# Reading a binding site on SsrA-binding protein

An arginine projects from a loop of SsrA-binding protein from Alphaproteobacteria, next to strands bearing greasy side chains. This surface is the target for a 92-residue minibinder.

Target sequence: MAKGTISTGRIAENRKARHEYQIEEKVEAGLILLGSEVKSLRNGRASIAESYAGEDRGRLVLFNANIPIYEPARVNHEPKRPRELLVKVRERNRMLGLIRREGMTLVPLAMYFNDRGVAKIQIGLAKGRKKQDKRQADKDRTWNRDKARLLRTRNN

Starting binder: DDDLKIIEKTLKLGGRPARVIIFNNGDDVLVWAMMEDEDPPGYLIVKDEKDLDKVAKIVEEASDAEDAKELLEKVKKALEELGKEAEIHIDN

In silico complex, binder last:
Amino acid sequence: MAKGTISTGRIAENRKARHEYQIEEKVEAGLILLGSEVKSLRNGRASIAESYAGEDRGRLVLFNANIPIYEPARVNHEPKRPRELLVKVRERNRMLGLIRREGMTLVPLAMYFNDRGVAKIQIGLAKGRKKQDKRQADKDRTWNRDKARLLRTRNN
Amino acid sequence: DDDLKIIEKTLKLGGRPARVIIFNNGDDVLVWAMMEDEDPPGYLIVKDEKDLDKVAKIVEEASDAEDAKELLEKVKKALEELGKEAEIHIDN
């Protein structure tokens, strides 16, 4: 072990994503994290298998990533809270455009500490939906119909 | 408690908007800064620091900087004058 080694290495991996999607491009992003989340990640117990990146109010956001609570902390974070992804403005705008116009899926592939000890996440840019989404799309079609009816009632 | 704290600031650097985000990175503090459309994001790692409000005050005092890079350099210098170790990194 090198003396003075900072905390580095893989925290989580989405191994199934690589065979469920055709990954066209990979982009590294930073994460805005809470102190309790950083402590939890140093234990190496995050899950990104069911996570996805999407738009929220013009920002690129990581959804449904699970960073477990850090048991020794007096107060803790919500494990699946949305977390903003940090990229260059031009890259953010490009990725949001790909979601909006091309139907691209942004799938997290790996989360890790870089050589400076800073948490990073690799995002894969993939065409289309994974094979299993046919059943989920049917559920979403039903939900979207019901939601549109509900919103029309609220908006009178 | 700083374990649930993130400080976000919007500053005008050289008359242009910039975002600055200050948060914990374990035993260190990260200062993340970027101009809205021009410079790559950059960050400063403040070693052995847990007081986000202290760092945020120093960021505010450096707001006469012309851009995010100069901001981080001014903050680094101010921290070093207080005996802190800090390093700047630029994302590509």
């Amino acid at each position: 072990m090198a003396k003075g080694t900072i905390s580095t290495g893989r925290i989580a991996e989405n191994r199934k994503a690589r065979h469920e999607y055709q990954i066209e491009e990979k982009v590294e992003a930073g994460l805005i994290l809470l102190g309790s989340e950083v402590k939890s990640l140093r234990n190496g117990r995050a899950s990104i298998a069911e996570s996805y990146a999407g738009e929220d109010r013009g920002r690129l956001v990581l959804f449904n990533a699970n960073i477990p609570i850090y048991e020794p902390a007096r107060v803790n974070h919500e494990p699946k809270r949305p977390r903003e992804l940090l990229v260059k403005v031009r890259e953010r705008n490009r990725m949001l455009g790909l979601i909006r116009r091309e139907g691209m899926t942004l799938v997290p592939l790996a989360m890790y500490f870089n050589d400076r000890g800073v948490a990073k996440i690799q995002i894969g840019l993939a065409k289309g939906r994974k094979k299993q989404d046919k059943r989920q799309a049917d559920k979403d079609r039903t939900w979207n119909r019901d939601k549109a009816r509900l919103l029309r009632t609220r908006n009178n | 408690d700083d374990d649930l704290k993130i400080i976000e600031k919007t500053l005008k650097l050289g008359g242009r908007p910039a975002r600055v985000i200050i948060f914990n990175n374990g035993d260190d503090v990260l200062v993340w800064a970027m101009m809205e459309d021009e410079d790559p994001p950059g960050y400063l790692i403040v070693k052995d620091e847990k007081d986000l409000d202290k760092v945020a005050k120093i960021v505010e005092e450096a707001s006469d900087a012309e851009d995010a890079k100069e901001l981080l350099e001014k903050v680094k210098k101010a921290l070093e004058e207080l005996g802190k170790e800090a390093e700047i990194h630029i994302d590509n």

Each effect described rests on a computer prediction, so neither structures nor outcomes are measured. Every variant mutates the working design, the best binder so far, and is compared with it.

## 1. Asp3 to Glu

Is Asp3 to Glu a predicted upgrade?

Result: No, a downgrade. This loop residue keeps its salt bridge to target Lys39 and its backbone bond to Gly35, but loses its hydrogen bonds to Ser36. The longer side chain may fit less well in this setting.

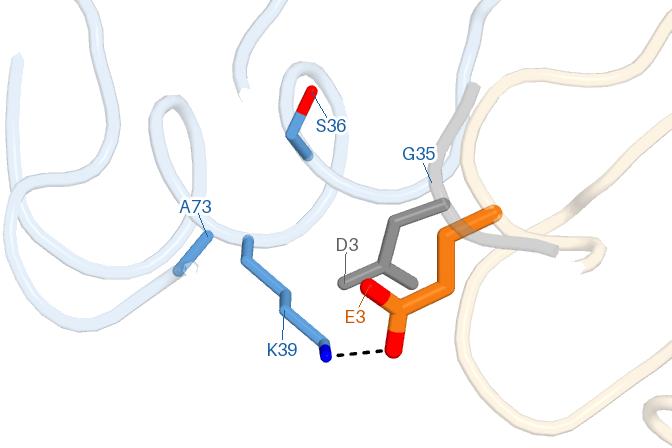
Asp3 to Glu near target Gly35, Ser36 and Lys39, with the old side chain gray, the new orange and target residues blue. In every panel, a dashed line is a polar contact in that particular model; a bond that most other predictions lack is treated as absent in the text.

## 2. Glu8 to Ala, Glu87 to Met

Do Glu8 to Ala and Glu87 to Met hurt or help predicted binding?

Result: They hurt badly. On the binder's strands, Glu8 sits near the like-charged target Glu84, and Glu87 grazes target Arg116. Neither replacement holds a contact, and the binder shifts. Removing an apparent repulsion does not rescue this pair.

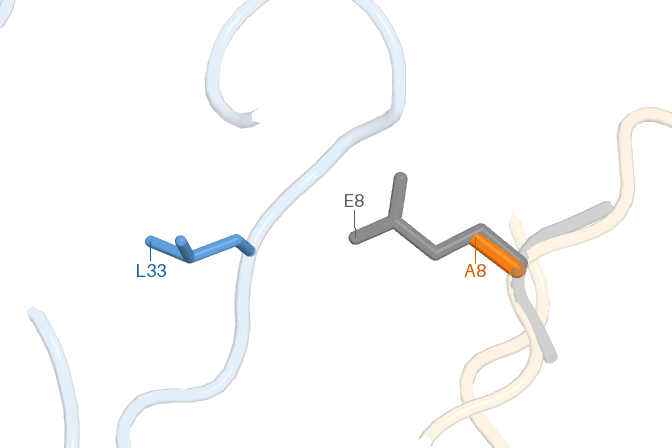
Glu8 to Ala near target Leu33, with the old binder overlaid on the new pose.

## 3. Tyr43 to Asn, Asp91 to Tyr

Do Tyr43 to Asn and Asp91 to Tyr leave modelled binding better or worse?

Result: Far worse. These strand positions give up packing on target Val118 and a salt bridge to target Lys120, respectively. Either loss could matter.

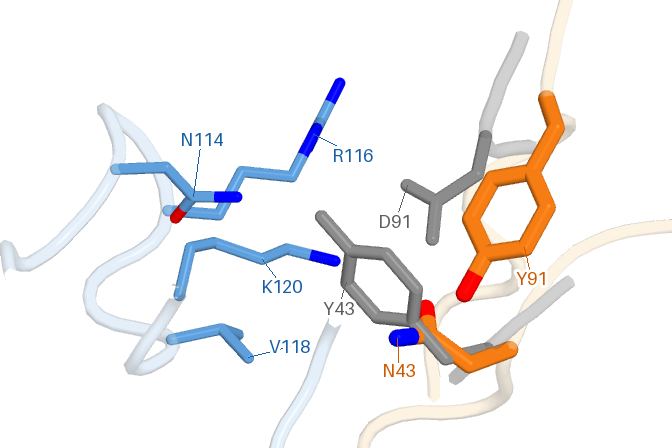
Tyr43 to Asn and Asp91 to Tyr near target Asn114, Arg116, Val118 and Lys120.

## 4. Leu30 to Gln, His89 to Tyr

Might Leu30 to Gln with His89 to Tyr make a weaker predicted binder?

Result: Yes, much weaker. Leucine's strand-borne side chain rests against target Val118, which polar glutamine scarcely reaches. Tyrosine retains histidine's packing on target Arg116 but drops its hydrogen bond.

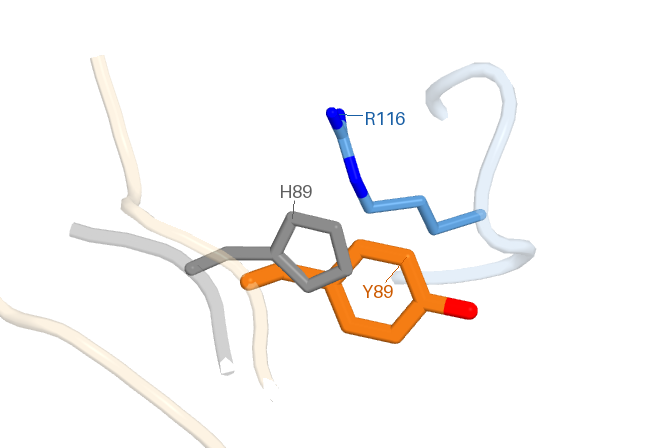
His89 to Tyr beside target Arg116.

## 5. Asp3 to Glu, Asn92 to Gln

With Asp3 to Glu and Asn92 to Gln, is the target expected to be held more firmly?

Result: No, far less firmly. The binder shifts, Glu3 loses its hold on target Gly35, Ser36 and Lys39, and the final residue's backbone bond to target Lys88 disappears. The setback exceeds that of Glu3 alone, suggesting that Gln92 adds harm.

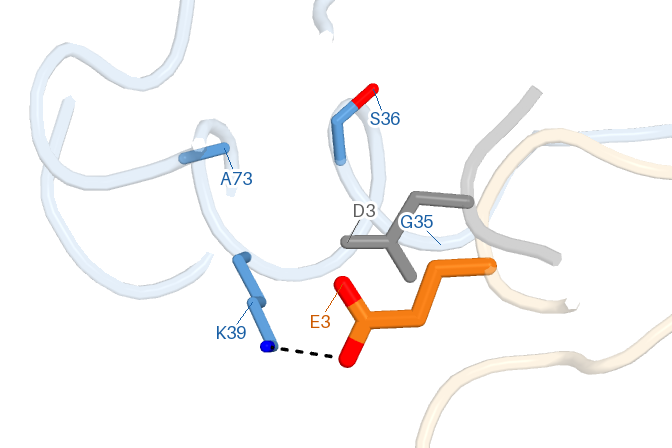
Asp3 to Glu near target Gly35, Ser36 and Lys39.

## 6. His89 to Tyr

Suppose His89 to Tyr comes alone. Is binding predicted to drop?

Result: No, it is predicted to rise, and Tyr89 joins the working design. The hydrogen bond to target Arg116 goes while packing stays, so a broader ring may suit the arginine's flat charged group. This also points to Gln30 as the problem in variant 4.

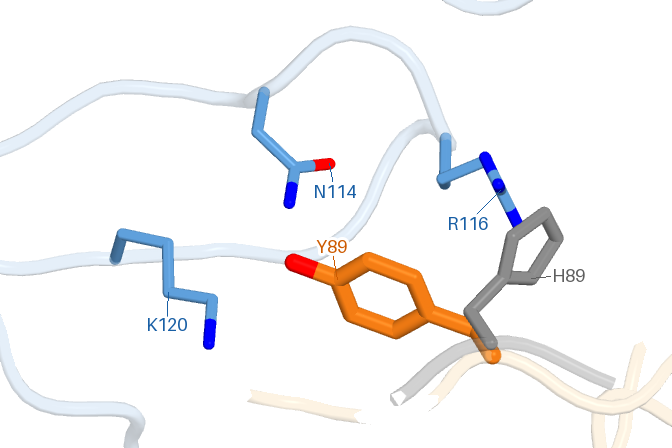
His89 to Tyr near target Asn114, Arg116 and Lys120.

## 7. Asn25 to Phe

Is Asn25 to Phe an upgrade in the prediction?

Result: No, a large downgrade. On the second strand, a hydrogen bond to the backbone of target Gly117 gives way to packing on Val38, Gly117 and Val118. The rigid ring may be too bulky here, and binder Lys50 now approaches the like-charged target Lys39.

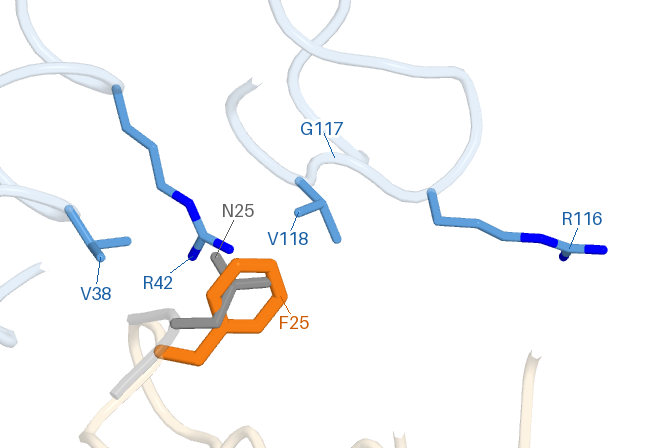
Asn25 to Phe near target Val38, Gly117 and Val118.

## 8. Phe23 to Leu, Leu30 to Phe

Does pairing Phe23 to Leu with Leu30 to Phe help or hurt modelled binding?

Result: It hurts greatly. Phe23, on the second strand, covers target Ile32, Leu33 and Leu86, whereas leucine only skims the first two. Phe30 loses touch with target Val118. Both positions stay greasy, so shape probably matters.

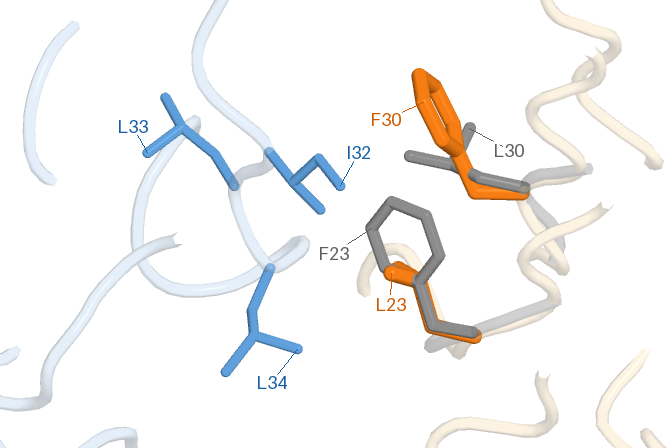
Phe23 to Leu and Leu30 to Phe near target Ile32, Leu33 and Leu34, with the old binder overlaid on the new pose.

## 9. Glu8 to Phe

Does Glu8 to Phe leave predicted binding better or worse?

Result: Far worse. In the current working design, Glu8 forms a salt bridge with target Arg59, while phenylalanine finds no lasting partner. That attraction plausibly outweighs repulsion from target Glu84.

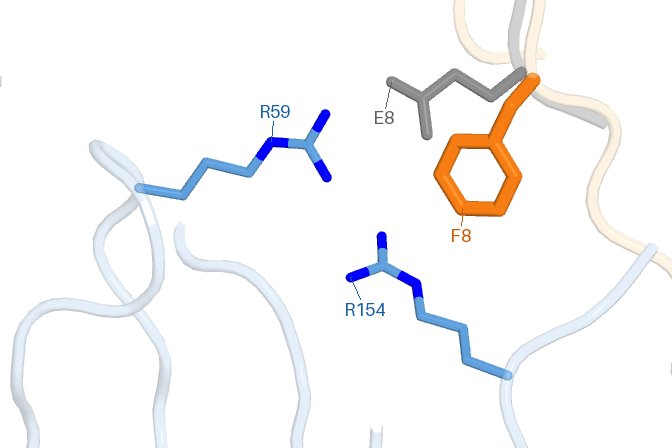
Glu8 to Phe near target Arg59 and Arg154.

## 10. Asp27 to Glu, Met35 to Phe

Would Asp27 to Glu with Met35 to Phe weaken computed binding?

Result: Yes, it is weaker. Loop position 27 has no stable contact either way, and strand position 35 loses a faint one with target Val89. The effect may be indirect: the binder shifts, breaking the salt bridge between its Glu36 and target Arg92.

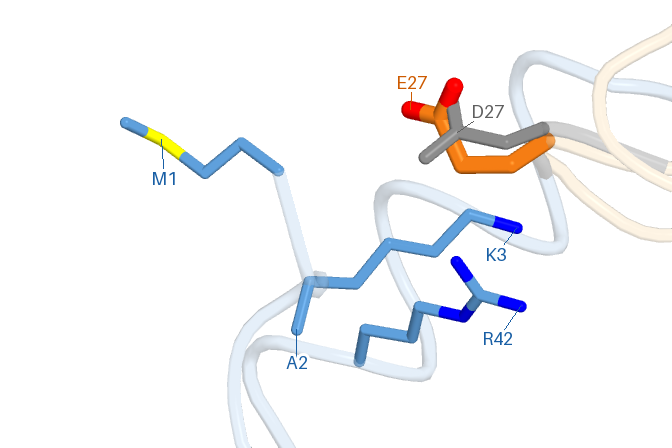
Asp27 to Glu near target Met1, Ala2, Lys3 and Arg42.

## 11. Arg19 to Met, Asn25 to Asp

Do Arg19 to Met and Asn25 to Asp give a firmer predicted hold?

Result: No, a much looser one. Beforehand, Arg19 on the second strand pairs with target Glu84, and Asn25 bonds to the backbone of target Gly117. The variant cannot be placed reliably, so its contacts are unknown.

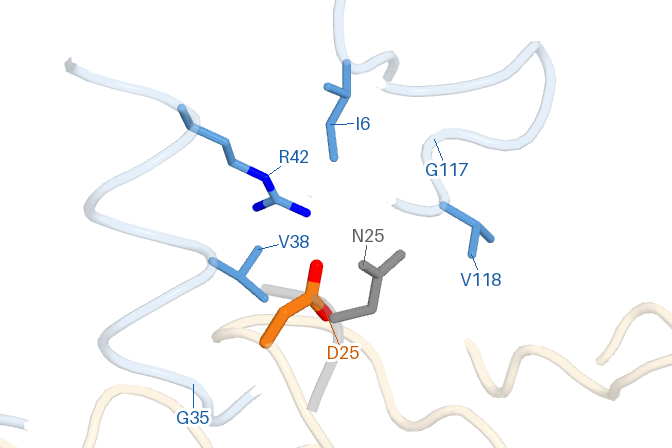
Asn25 to Asp near target Val38, Gly117 and Val118, with the variant overlaid on the earlier pose.

## 12. Pro41 to Glu, Asp48 to Pro

Assume Pro41 to Glu and Asp48 to Pro are introduced. Is binding predicted to drop?

Result: Yes, it is predicted to drop. Strand position 41 still leans on target Lys88, gaining no salt bridge, and loop position 48 has no regular partner before or after. The contacts leave this decline unexplained.

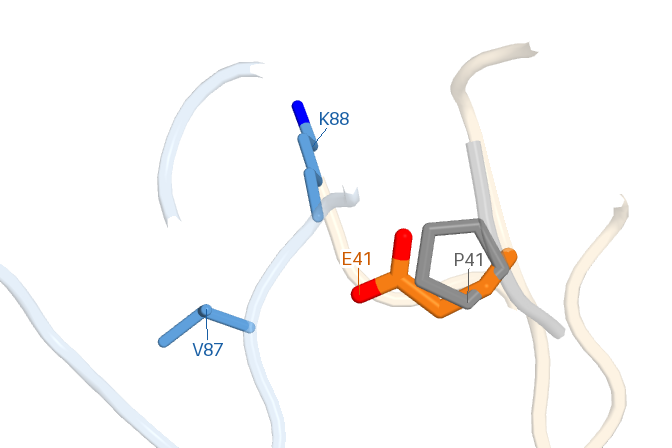
Pro41 to Glu near target Val87 and Lys88.

## 13. Asn24 to His

Is Asn24 to His a modelled upgrade?

Result: No, a downgrade. Both side chains lie against target Gly35 from the second strand. Elsewhere, binder Glu36 loses its salt bridge to target Arg92, which may contribute.

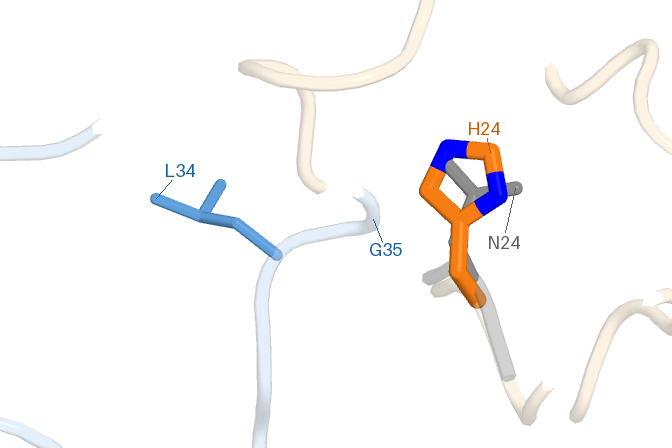
Asn24 to His near target Leu34 and Gly35.

## 14. Phe23 to Gln, Pro41 to Ile

Do Phe23 to Gln and Pro41 to Ile hurt or help predicted binding?

Result: They help, and both enter the working design. Gln23 trades greasy packing for a hydrogen bond to the backbone of target Leu33. Ile41 extends proline's contact with target Lys88 to Leu86 and Val87. Satisfying a backbone group and covering more nonpolar surface could each help, but neither mutation is tested alone.

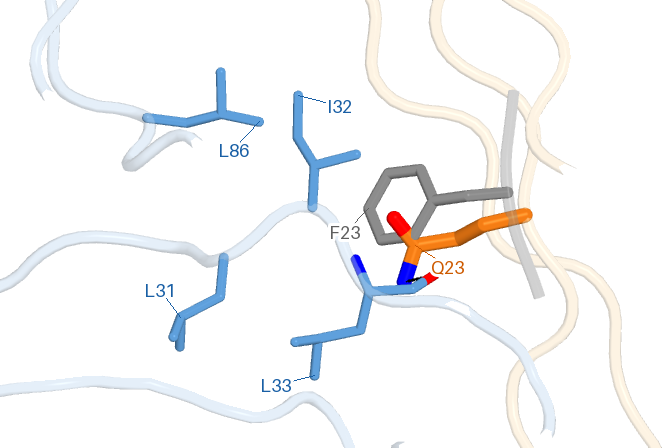
Phe23 to Gln near target Leu31, Ile32, Leu33 and Leu86.

## 15. Asn25 to Met

Does Asn25 to Met leave modelled binding better or worse?

Result: Neither; it looks about equal, and Asn25 stays. Packing on target Val118 replaces the bond to Gly117. That bond thus seems replaceable, and flexible methionine may fit where phenylalanine struggles.

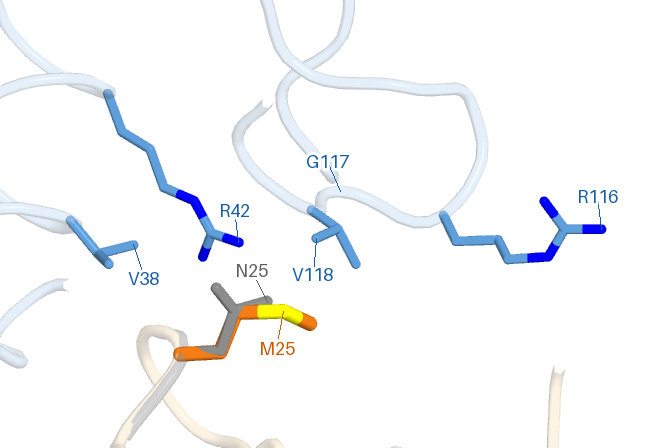
Asn25 to Met near target Val38, Gly117 and Val118.

## 16. Asp3 to Glu, Met34 to Leu

Might Asp3 to Glu with Met34 to Leu make a weaker predicted binder?

Result: Not weaker, just about equivalent, so neither is kept. This time Glu3 preserves bonds to target Gly35, Ser36 and Lys39, suggesting that its cost depends on context. Strand position 34 leaves target Leu86 and merely brushes Val89.

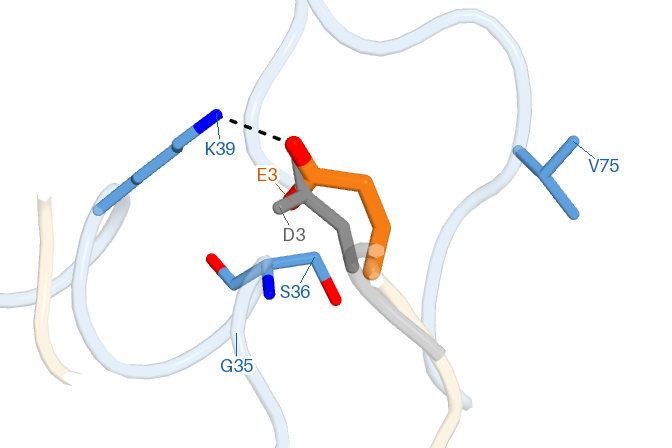
Asp3 to Glu near target Gly35, Ser36 and Lys39.

## What this target wants

The best design is variant 14, carrying His89 to Tyr, Phe23 to Gln and Pro41 to Ile. It is predicted to bind far better than the start, with a confidently modelled interface.

Final binder: DDDLKIIEKTLKLGGRPARVIIQNNGDDVLVWAMMEDEDPIGYLIVKDEKDLDKVAKIVEEASDAEDAKELLEKVKKALEELGKEAEIYIDN

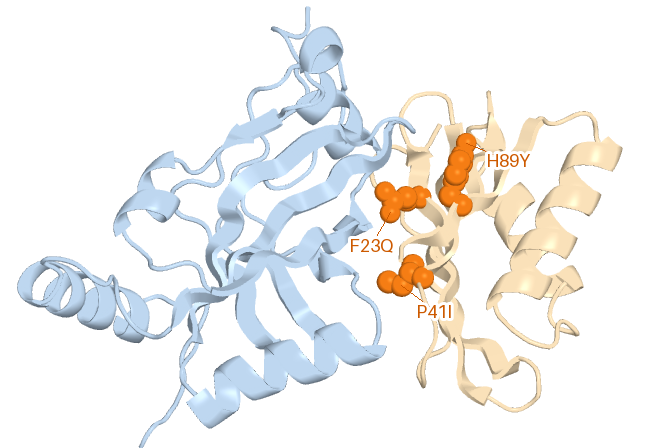
The final complex, with the target pale blue, the binder pale orange and changed side chains as orange spheres.

The predictions favor a well-fitted nonpolar centre: binder Ile6 and Ile21 on target Ile32, Trp32 and Ile41 on target Leu86, and Leu30 and Tyr43 on target Val118. They prefer tyrosine to histidine at position 89, against target Arg116, and favor Gln23, bonded to the target backbone, in combination with Ile41.

Around that centre, the favored design matches charges: binder Asp3, Glu8, Arg19, Glu36 and Asp91 meet target Lys39, Arg59, Glu84, Arg92 and Lys120, respectively.

The predictions disfavor phenylalanine at positions 8 and 25, histidine at 24 and, probably, glutamine at 30. Glutamate at 3 shows no advantage. Keeping the salt bridges and the fit against target Val118 looks safer than simply adding bulk.